# Designing a minibinder for a Terapinvirus capsid decoration protein

The target is a capsid decoration protein from Terapinvirus.

Target sequence: MANYDKYNSKVGGFRAPLAADWSTDDLKEVIGVGLNASGQIVKGGGSTGLVGILVLTKALKAGDIVDPMVRGHVTDFGGNPGTIYYADPTTGVVNSTSAAGKYRVGHTVGKDFLVVDFNKTPVAA

Starting minibinder sequence: SLTPEEQRLFEQGRLTSEARSDIMLRQYGEAKAAGATDEEFIRWWMEWDRRWEEKERANRERQQ

Predicted starting complex, target first:
Amino acid sequence: MANYDKYNSKVGGFRAPLAADWSTDDLKEVIGVGLNASGQIVKGGGSTGLVGILVLTKALKAGDIVDPMVRGHVTDFGGNPGTIYYADPTTGVVNSTSAAGKYRVGHTVGKDFLVVDFNKTPVAA
Amino acid sequence: SLTPEEQRLFEQGRLTSEARSDIMLRQYGEAKAAGATDEEFIRWWMEWDRRWEEKERANRERQQ
């Protein structure tokens, strides 16, 4: 499981409030996020498509300000080594299955180091 | 190692995210075949990425 405390964003993102309480089931998971019509962060693409990823280790509440990562890295990821990871455009779920419309998140070095270099252009059909 | 074009684009701060990922995956495969540990490769990547940030920043400044 990814750990937000070991997550290092290298590209200055934007700060925006969460639209809803962050589920405890999503803690320590890498989740693709977007903005809804009110400019608030939602899981999945919202009104904008995915704009980056979040890894939260605390159960933040609606209105709490977060800063989605576009470039950086995540430790303790727990994936497949040397593997590209993608985020679902609707749900924000991250896995290694490529499909048209998904967003490329980055790739692993070993199981646990996810290099994040979020590509805002979805995988082509 | 980088091809001459990849090196040139790196120095200019003009590699796409897709190209950087492809380079990283290729370099990881080569490093593992040569016996590097994951920890050794992560150290290499962190330095490479730091240098990339410098090049990317310089490129943005040139375009203003």
């Amino acid at each position: 499981m990814a750990n937000y405390d070991k997550y290092n964003s290298k590209v200055g993102g934007f700060r925006a409030p969460l639209a809803a309480d962050w589920s405890t089931d999503d803690l320590k998971e890498v989740i693709g996020v977007g903005l809804n019509a009110s400019g608030q962060i939602v899981k999945g693409g919202g009104s904008t498509g995915l704009v980056g990823i979040l890894v939260l280790t605390k159960a933040l509440k609606a209105g709490d300000i977060v800063d989605p990562m576009v470039r950086g890295h995540v430790t303790d990821f727990g994936g497949n080594p040397g593997t590209i990871y993608y985020a679902d455009p609707t749900t924000g779920v991250v896995n290694s299955t490529s499909a048209a419309g998904k967003y490329r998140v980055g790739h692993t070095v070993g199981k646990d180091f996810l290099v994040v270099d979020f590509n805002k252009t979805p995988v082509a059909a | 190692s980088l091809t001459p074009e990849e090196q040139r684009l790196f120095e200019q701060g003009r590699l796409t995210s897709e190209a950087r990922s492809d380079i990283m995956l290729r370099q990881y495969g080569e490093a593992k075949a040569a016996g590097a540990t994951d920890e050794e490769f992560i150290r290499w990547w962190m330095e490479w990425d730091r240098r990339w940030e410098e090049k990317e920043r310089a490129n943005r400044e040139r375009q203003q």

Every structure and binding outcome described here is a computational prediction, not a measurement.

## Step 1: Met24 to Gln

Problem: Met24, in the binder's second helix, rests against the target's His107. What does mutating it to Gln do?

Solution: The mutation is predicted to stabilize the complex greatly, and this variant becomes the baseline, the design to beat. Gln24 still lies against His107 and now hydrogen bonds to it, which probably explains the gain. Binder Met46 also meets target Phe113.

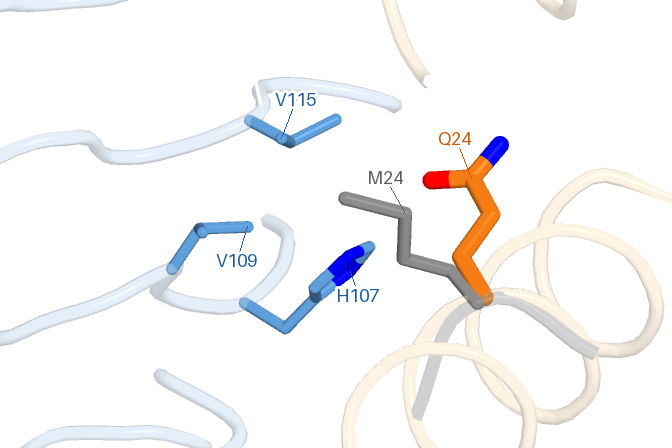
Met24 to Gln near target His107, Val109 and Val115, with the old side chain gray, the new one orange and target residues blue. The close-ups each come from a single predicted structure, whose polar contacts are dashed; some don't hold up in repeat predictions, and the text doesn't count them.

## Step 2: Trp45 to Arg

Problem: Trp45, in the binder's third helix, lies against target Phe113 and Val115. How does Arg fare there?

Solution: Arg is predicted to destabilize the complex severely, so Trp stays. Arg45 touches Val115 and hydrogen bonds to target His107, but loses Phe113, while binder Gln24 loses its own bond to His107. A flexible, charged chain likely covers this hydrophobic patch poorly.

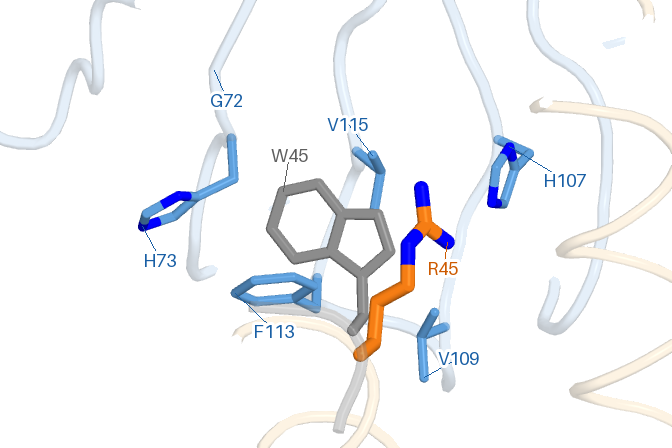
Trp45 to Arg, with target His107, Phe113 and Val115.

## Step 3: Ile42 to Leu

Problem: Ile42, also in the binder's third helix, contacts target Val109 and Phe113. What happens with its isomer, Leu?

Solution: The prediction is a less stable complex, and Ile is kept. Leu42 reaches the same two residues, so the contacts alone do not explain the loss. Its different branching may fit less snugly.

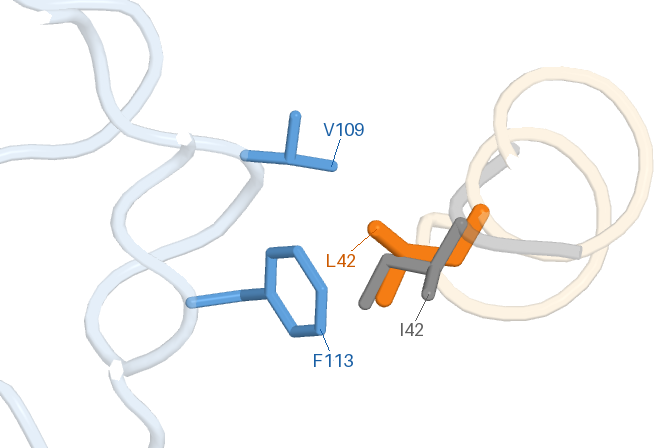
Ile42 to Leu beside target Val109 and Phe113.

## Step 4: Ile42 to Asp

Problem: What if Asp takes the place of binder Ile42 against target Val109 and Phe113?

Solution: Strong destabilization is predicted, and the baseline stands. The variant cannot be placed reliably on the target, so its contacts are unknown. Burying a charge against two nonpolar side chains would probably be costly.

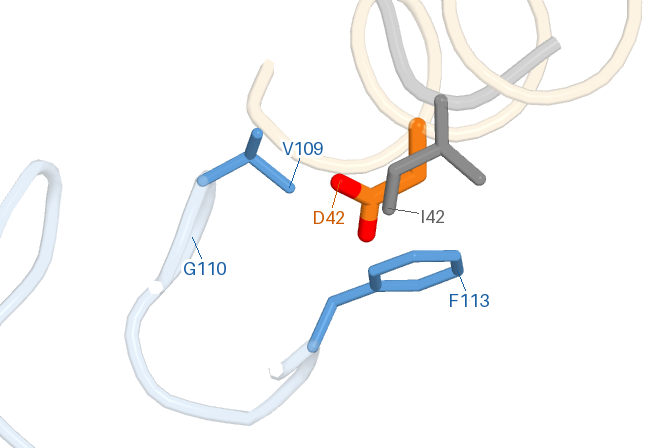
Ile42 to Asp, with target Val109, Gly110 and Phe113.

## Step 5: Leu25 to Thr

Problem: Leu25, in the binder's second helix, nestles against target Gly82, Ile84 and His107. How does Thr compare?

Solution: Thr is predicted to destabilize the complex greatly and is dropped. No dependable binding arrangement emerges. The shorter, more polar side chain may be unable to fill the space Leu occupies.

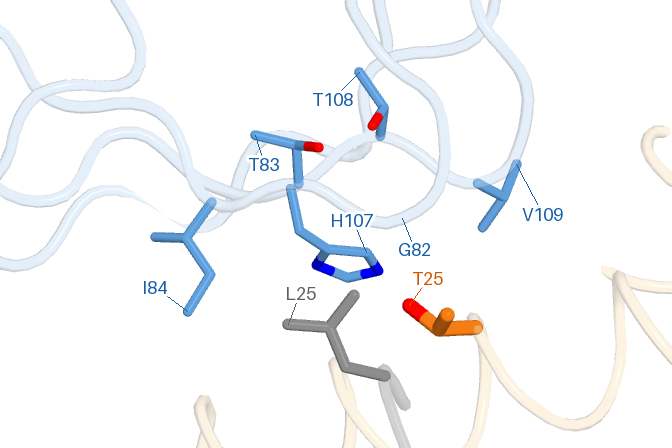
Leu25 to Thr near target Gly82, Ile84 and His107.

## Step 6: Tyr28 to Phe

Problem: Tyr28, in the binder's second helix, touches target Gly82 and Val109 and hydrogen bonds to the Gly110 backbone. What does mutation to Phe, which lacks the hydroxyl, do?

Solution: It is predicted to destabilize the complex, so Tyr remains. Phe28 lies against target Pro81, Gly82 and Val109 but cannot make the hydrogen bond, a plausible cost in this baseline.

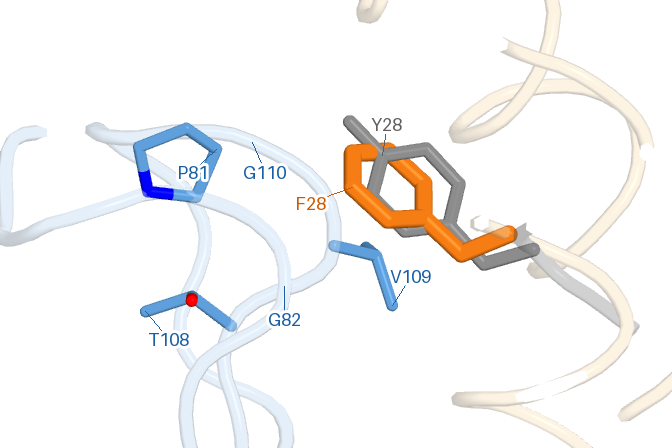
Tyr28 to Phe, with target Pro81, Gly82, Val109 and Gly110.

## Step 7: Gln24 to Val

Problem: Binder Gln24 both touches and hydrogen bonds to target His107. What follows from mutating it to Val?

Solution: The complex is predicted to lose stability, and Gln is retained. Val24 keeps only the nonpolar contact, and binder Glu18 and Ser21 lose their interactions with target Arg104, although Ser17 gains hydrogen bonds to target Asp117. As with Met, the result suggests that His107 prefers a polar partner here.

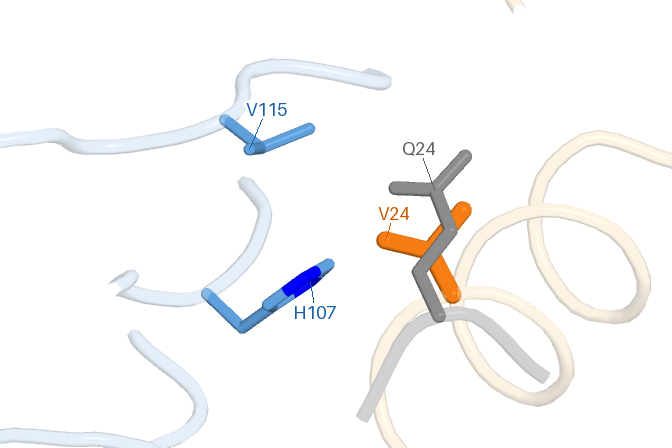
Gln24 to Val beside target His107 and Val115.

## Step 8: Gln24 to Glu

Problem: Binder Gln24 offers target His107 a neutral amide. What is the effect of Glu, similar in shape but negatively charged?

Solution: Glu is predicted to stabilize the complex and enters the baseline. It keeps both the packing and the hydrogen bond with His107. A carboxylate may accept that bond more strongly than an amide does.

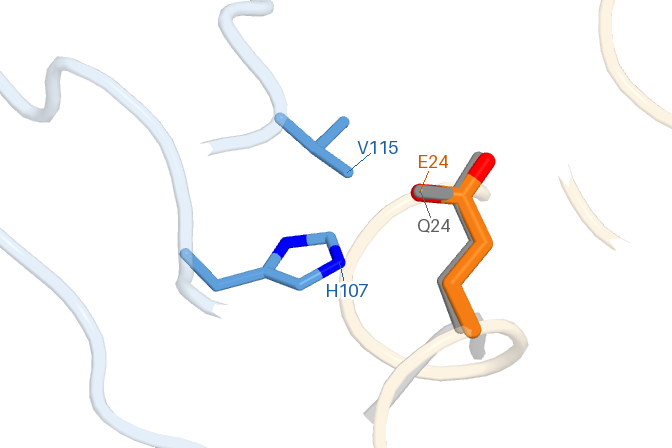
Gln24 to Glu beside target His107 and Val115.

## Step 9: Tyr28 to Phe

Problem: With Glu24 in place, binder Tyr28 still contacts target Gly82 and Val109 and bonds to the Gly110 backbone. How does Phe fare in this setting?

Solution: Predicted stability is about the same, and the baseline keeps Tyr. Phe28 loses the hydrogen bond but touches target Pro81, Gly82, Val109 and Gly110, while binder Ser17 gains a bond to target Asp117. The hydroxyl's value seems to depend on the rest of the interface.

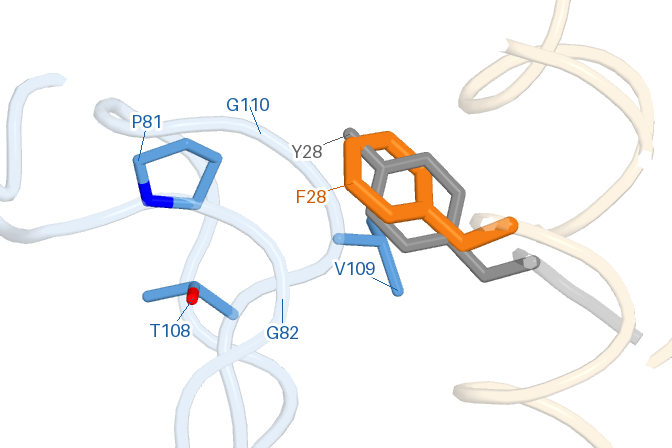
Tyr28 to Phe near target Pro81, Gly82, Val109 and Gly110.

## Step 10: Tyr28 to Asn

Problem: The ring of binder Tyr28 lies over target Gly82 and Val109. What happens when Asn replaces it?

Solution: A large destabilization is predicted, so Tyr stays. Asn28 only grazes target Gly82, Thr108 and Val109, and binder Glu24 loses its hydrogen bond to target His107. Together with the Phe results, this suggests that the ring matters more than the hydroxyl.

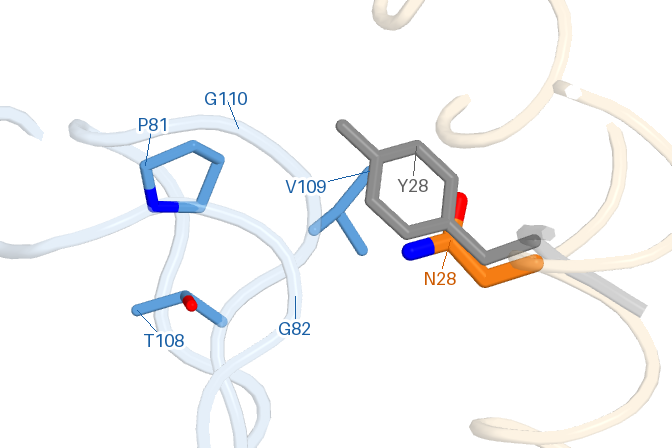
Tyr28 to Asn, with target Gly82, Thr108 and Val109.

## Step 11: Glu24 to Asp

Problem: Binder Glu24 touches and hydrogen bonds to target His107. What does shortening it to Asp do?

Solution: The mutation is predicted to leave stability essentially unchanged, and Glu is kept. Asp24 preserves both interactions, so either acid appears to suit His107. Elsewhere, gains and losses may cancel: for example, target Asp117 loses its salt bridge with binder Arg20 but gains a hydrogen bond from binder Ser17.

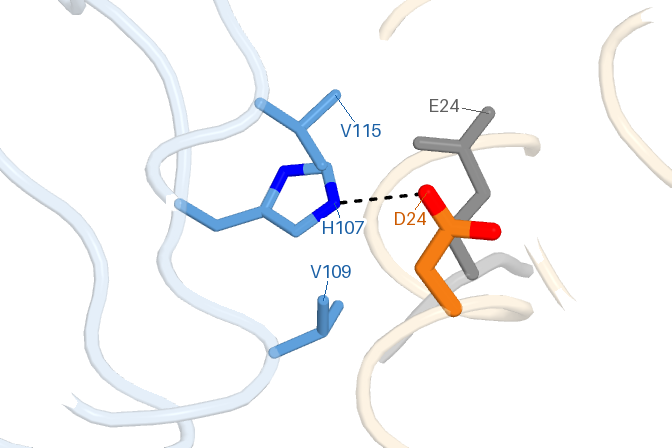
Glu24 to Asp near target His107, Val109 and Val115.

## Step 12: Arg20 to Ser

Problem: Arg20, in the binder's second helix, forms a salt bridge with target Asp117 but sits near the like charge of target Arg71. How does Ser compare?

Solution: Ser is predicted to destabilize the complex sharply, and Arg remains. The variant's position on the target is uncertain. Ser cannot form the salt bridge, which probably outweighs any repulsion from Arg71.

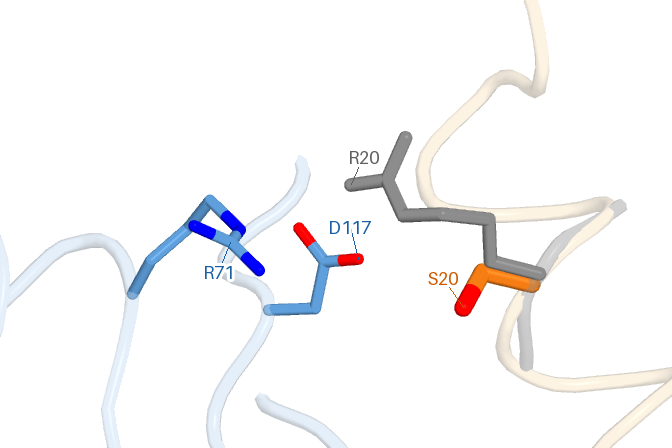
Arg20 to Ser, overlaid on the baseline's pose, with target Arg71 and Asp117.

## Step 13: Leu25 to Gln

Problem: Binder Leu25 contacts target Gly82, Ile84 and His107. What does Gln do in its place?

Solution: The complex is predicted to be far less stable, so Leu is retained. Gln25 reaches Gly82 and His107 but not Ile84, and binder Tyr28 loses its bond to target Gly110. Both Thr and Gln point to a need for hydrophobic bulk here.

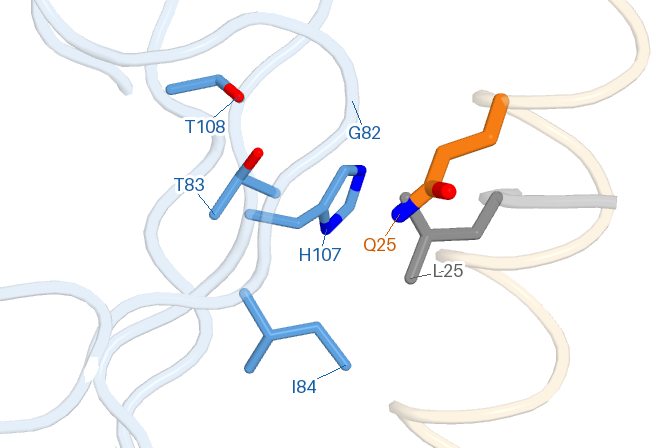
Leu25 to Gln, with target Gly82, Ile84 and His107.

## Step 14: Asp49 to Tyr

Problem: Asp49, in the binder's third helix, makes a salt bridge with target Arg71. What if it becomes Tyr?

Solution: This mutation is predicted to destabilize the complex and is set aside. Tyr49 hydrogen bonds to Arg71, and binder Glu56 takes up a salt bridge there. The cost may lie partly elsewhere, since binder Glu18 and Ile42 lose interactions with target Arg104 and Val109, respectively.

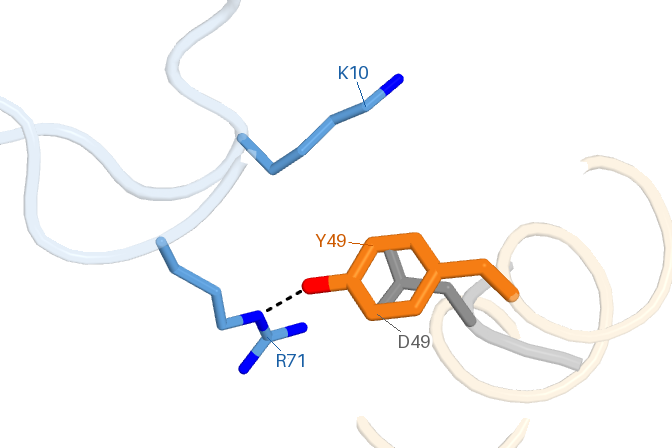
Asp49 to Tyr beside target Lys10 and Arg71.

## Step 15: Trp52 to Ile

Problem: Trp52, in the binder's third helix, only brushes target Arg71. What comes of mutating it to Ile?

Solution: Stabilization is predicted, and Ile52 joins the baseline. It makes only glancing contact with target Lys10 and Arg71, so its own contacts do not explain the gain. The interface may settle differently: binder Ser17 gains hydrogen bonds to target Asp117 and binder Arg20 moves against Arg71, while binder Asp49 and Glu53 lose their salt bridges to Arg71.

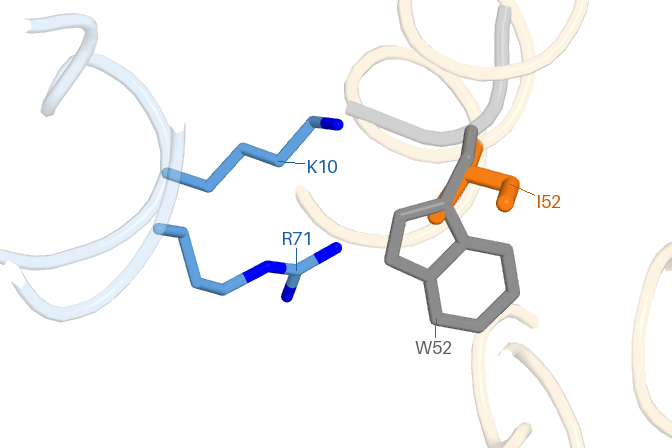
Trp52 to Ile near target Lys10 and Arg71.

## Step 16: Asp49 to Phe

Problem: Binder Asp49 now engages target Lys10 through a salt bridge and a backbone hydrogen bond. How does Phe fare?

Solution: Little change in stability is predicted, and Asp stays. Phe49 leans on target Lys10 and Arg71, and packing along their long side chains may offset the lost polar bonds. The baseline differs from that in step 14, so Phe and Tyr cannot be compared directly.

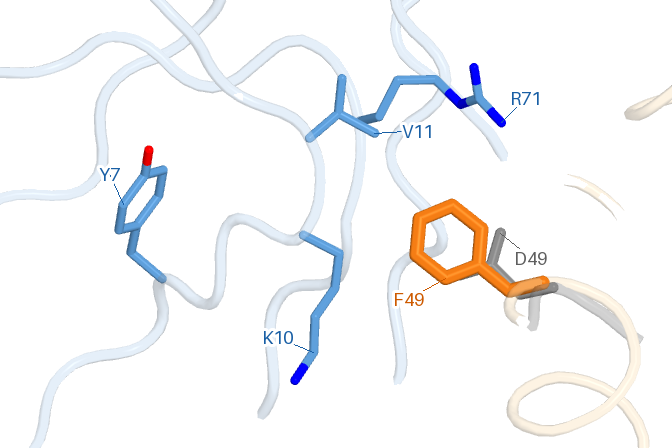
Asp49 to Phe, with target Lys10 and Arg71.

## Step 17: Met46 to Leu

Problem: Met46, in the binder's third helix, rests on target His73. What is the effect of Leu?

Solution: The complex is predicted to be about as stable as before, so Met remains. Leu46 merely skims target His73 and Phe113, which suggests that close packing here contributes little.

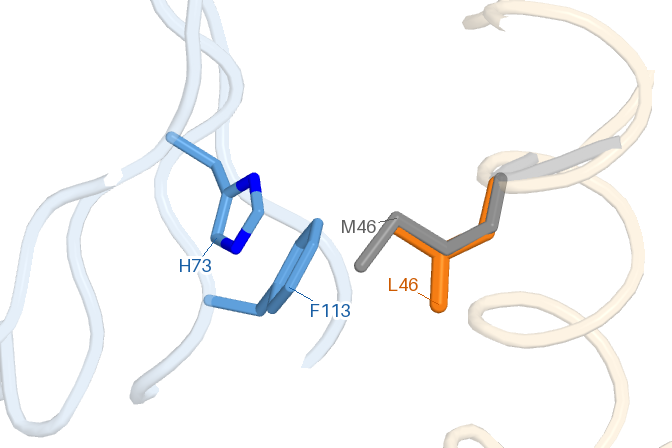
Met46 to Leu beside target His73 and Phe113.

## Step 18: Asp38 to Ala

Problem: Asp38, near the start of the binder's third helix, touches target Gly110. What does mutation to Ala do?

Solution: Ala is predicted to destabilize the complex greatly, and Asp is kept. Ala38 scarcely reaches target Val109 and Gly110. So small a change in contact does not readily explain the loss; Asp may also steady the helix, whose amino end favors negative charge.

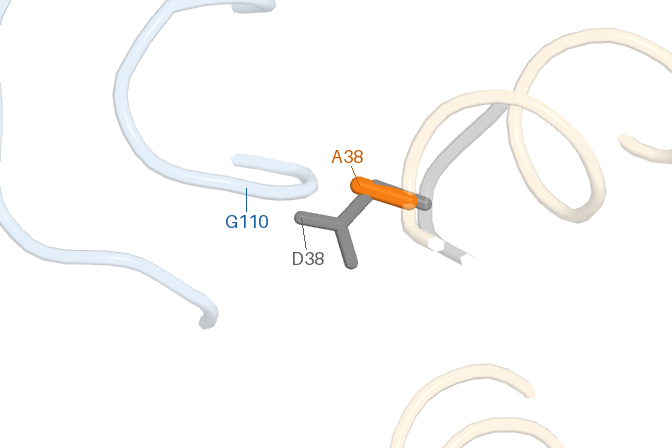
Asp38 to Ala near target Gly110.

## What does this target want from a binder?

The best design of the series carries Met24 to Glu and Trp52 to Ile, and is predicted to form a far more stable complex than the starting design.

Final sequence: SLTPEEQRLFEQGRLTSEARSDIELRQYGEAKAAGATDEEFIRWWMEWDRRIEEKERANRERQQ

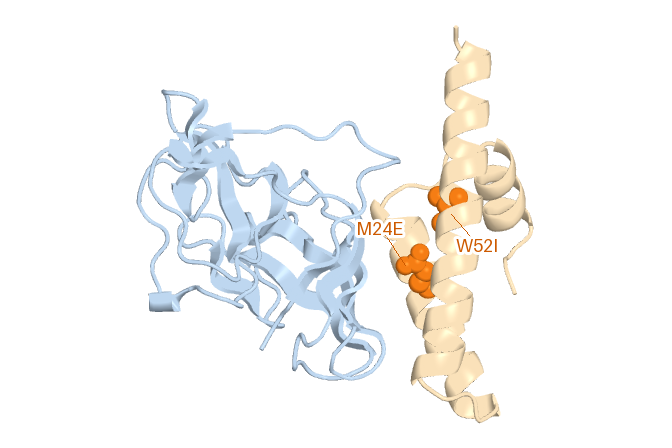
The final complex, with the target pale blue, the binder pale orange and the mutated side chains, Glu24 and Ile52, as orange spheres.

The predictions favor a hydrophobic center built from the binder's second and third helices. Leu25 lies against target Gly82, Ile84 and His107, an aromatic ring at 28 covers target Gly82 and Val109, and Ile42 and Trp45 together span target Val109, Phe113 and Val115.

Alongside this center, they favor a hydrogen bond partner for target His107 at binder position 24, preferably Glu or Asp, as well as Arg20 opposite target Asp117 and Asp38 beside target Gly110. Ile is preferred to Trp at the peripheral position 52, and in the final binder, position 46 tolerates Leu and position 49 tolerates Phe.

The predictions argue against small polar or charged replacements in the hydrophobic center, and even against Gln at 25 or Leu at 42. They also disfavor a nonpolar side chain at 24 and the trimming of Arg20 or Asp38 to a small, neutral residue.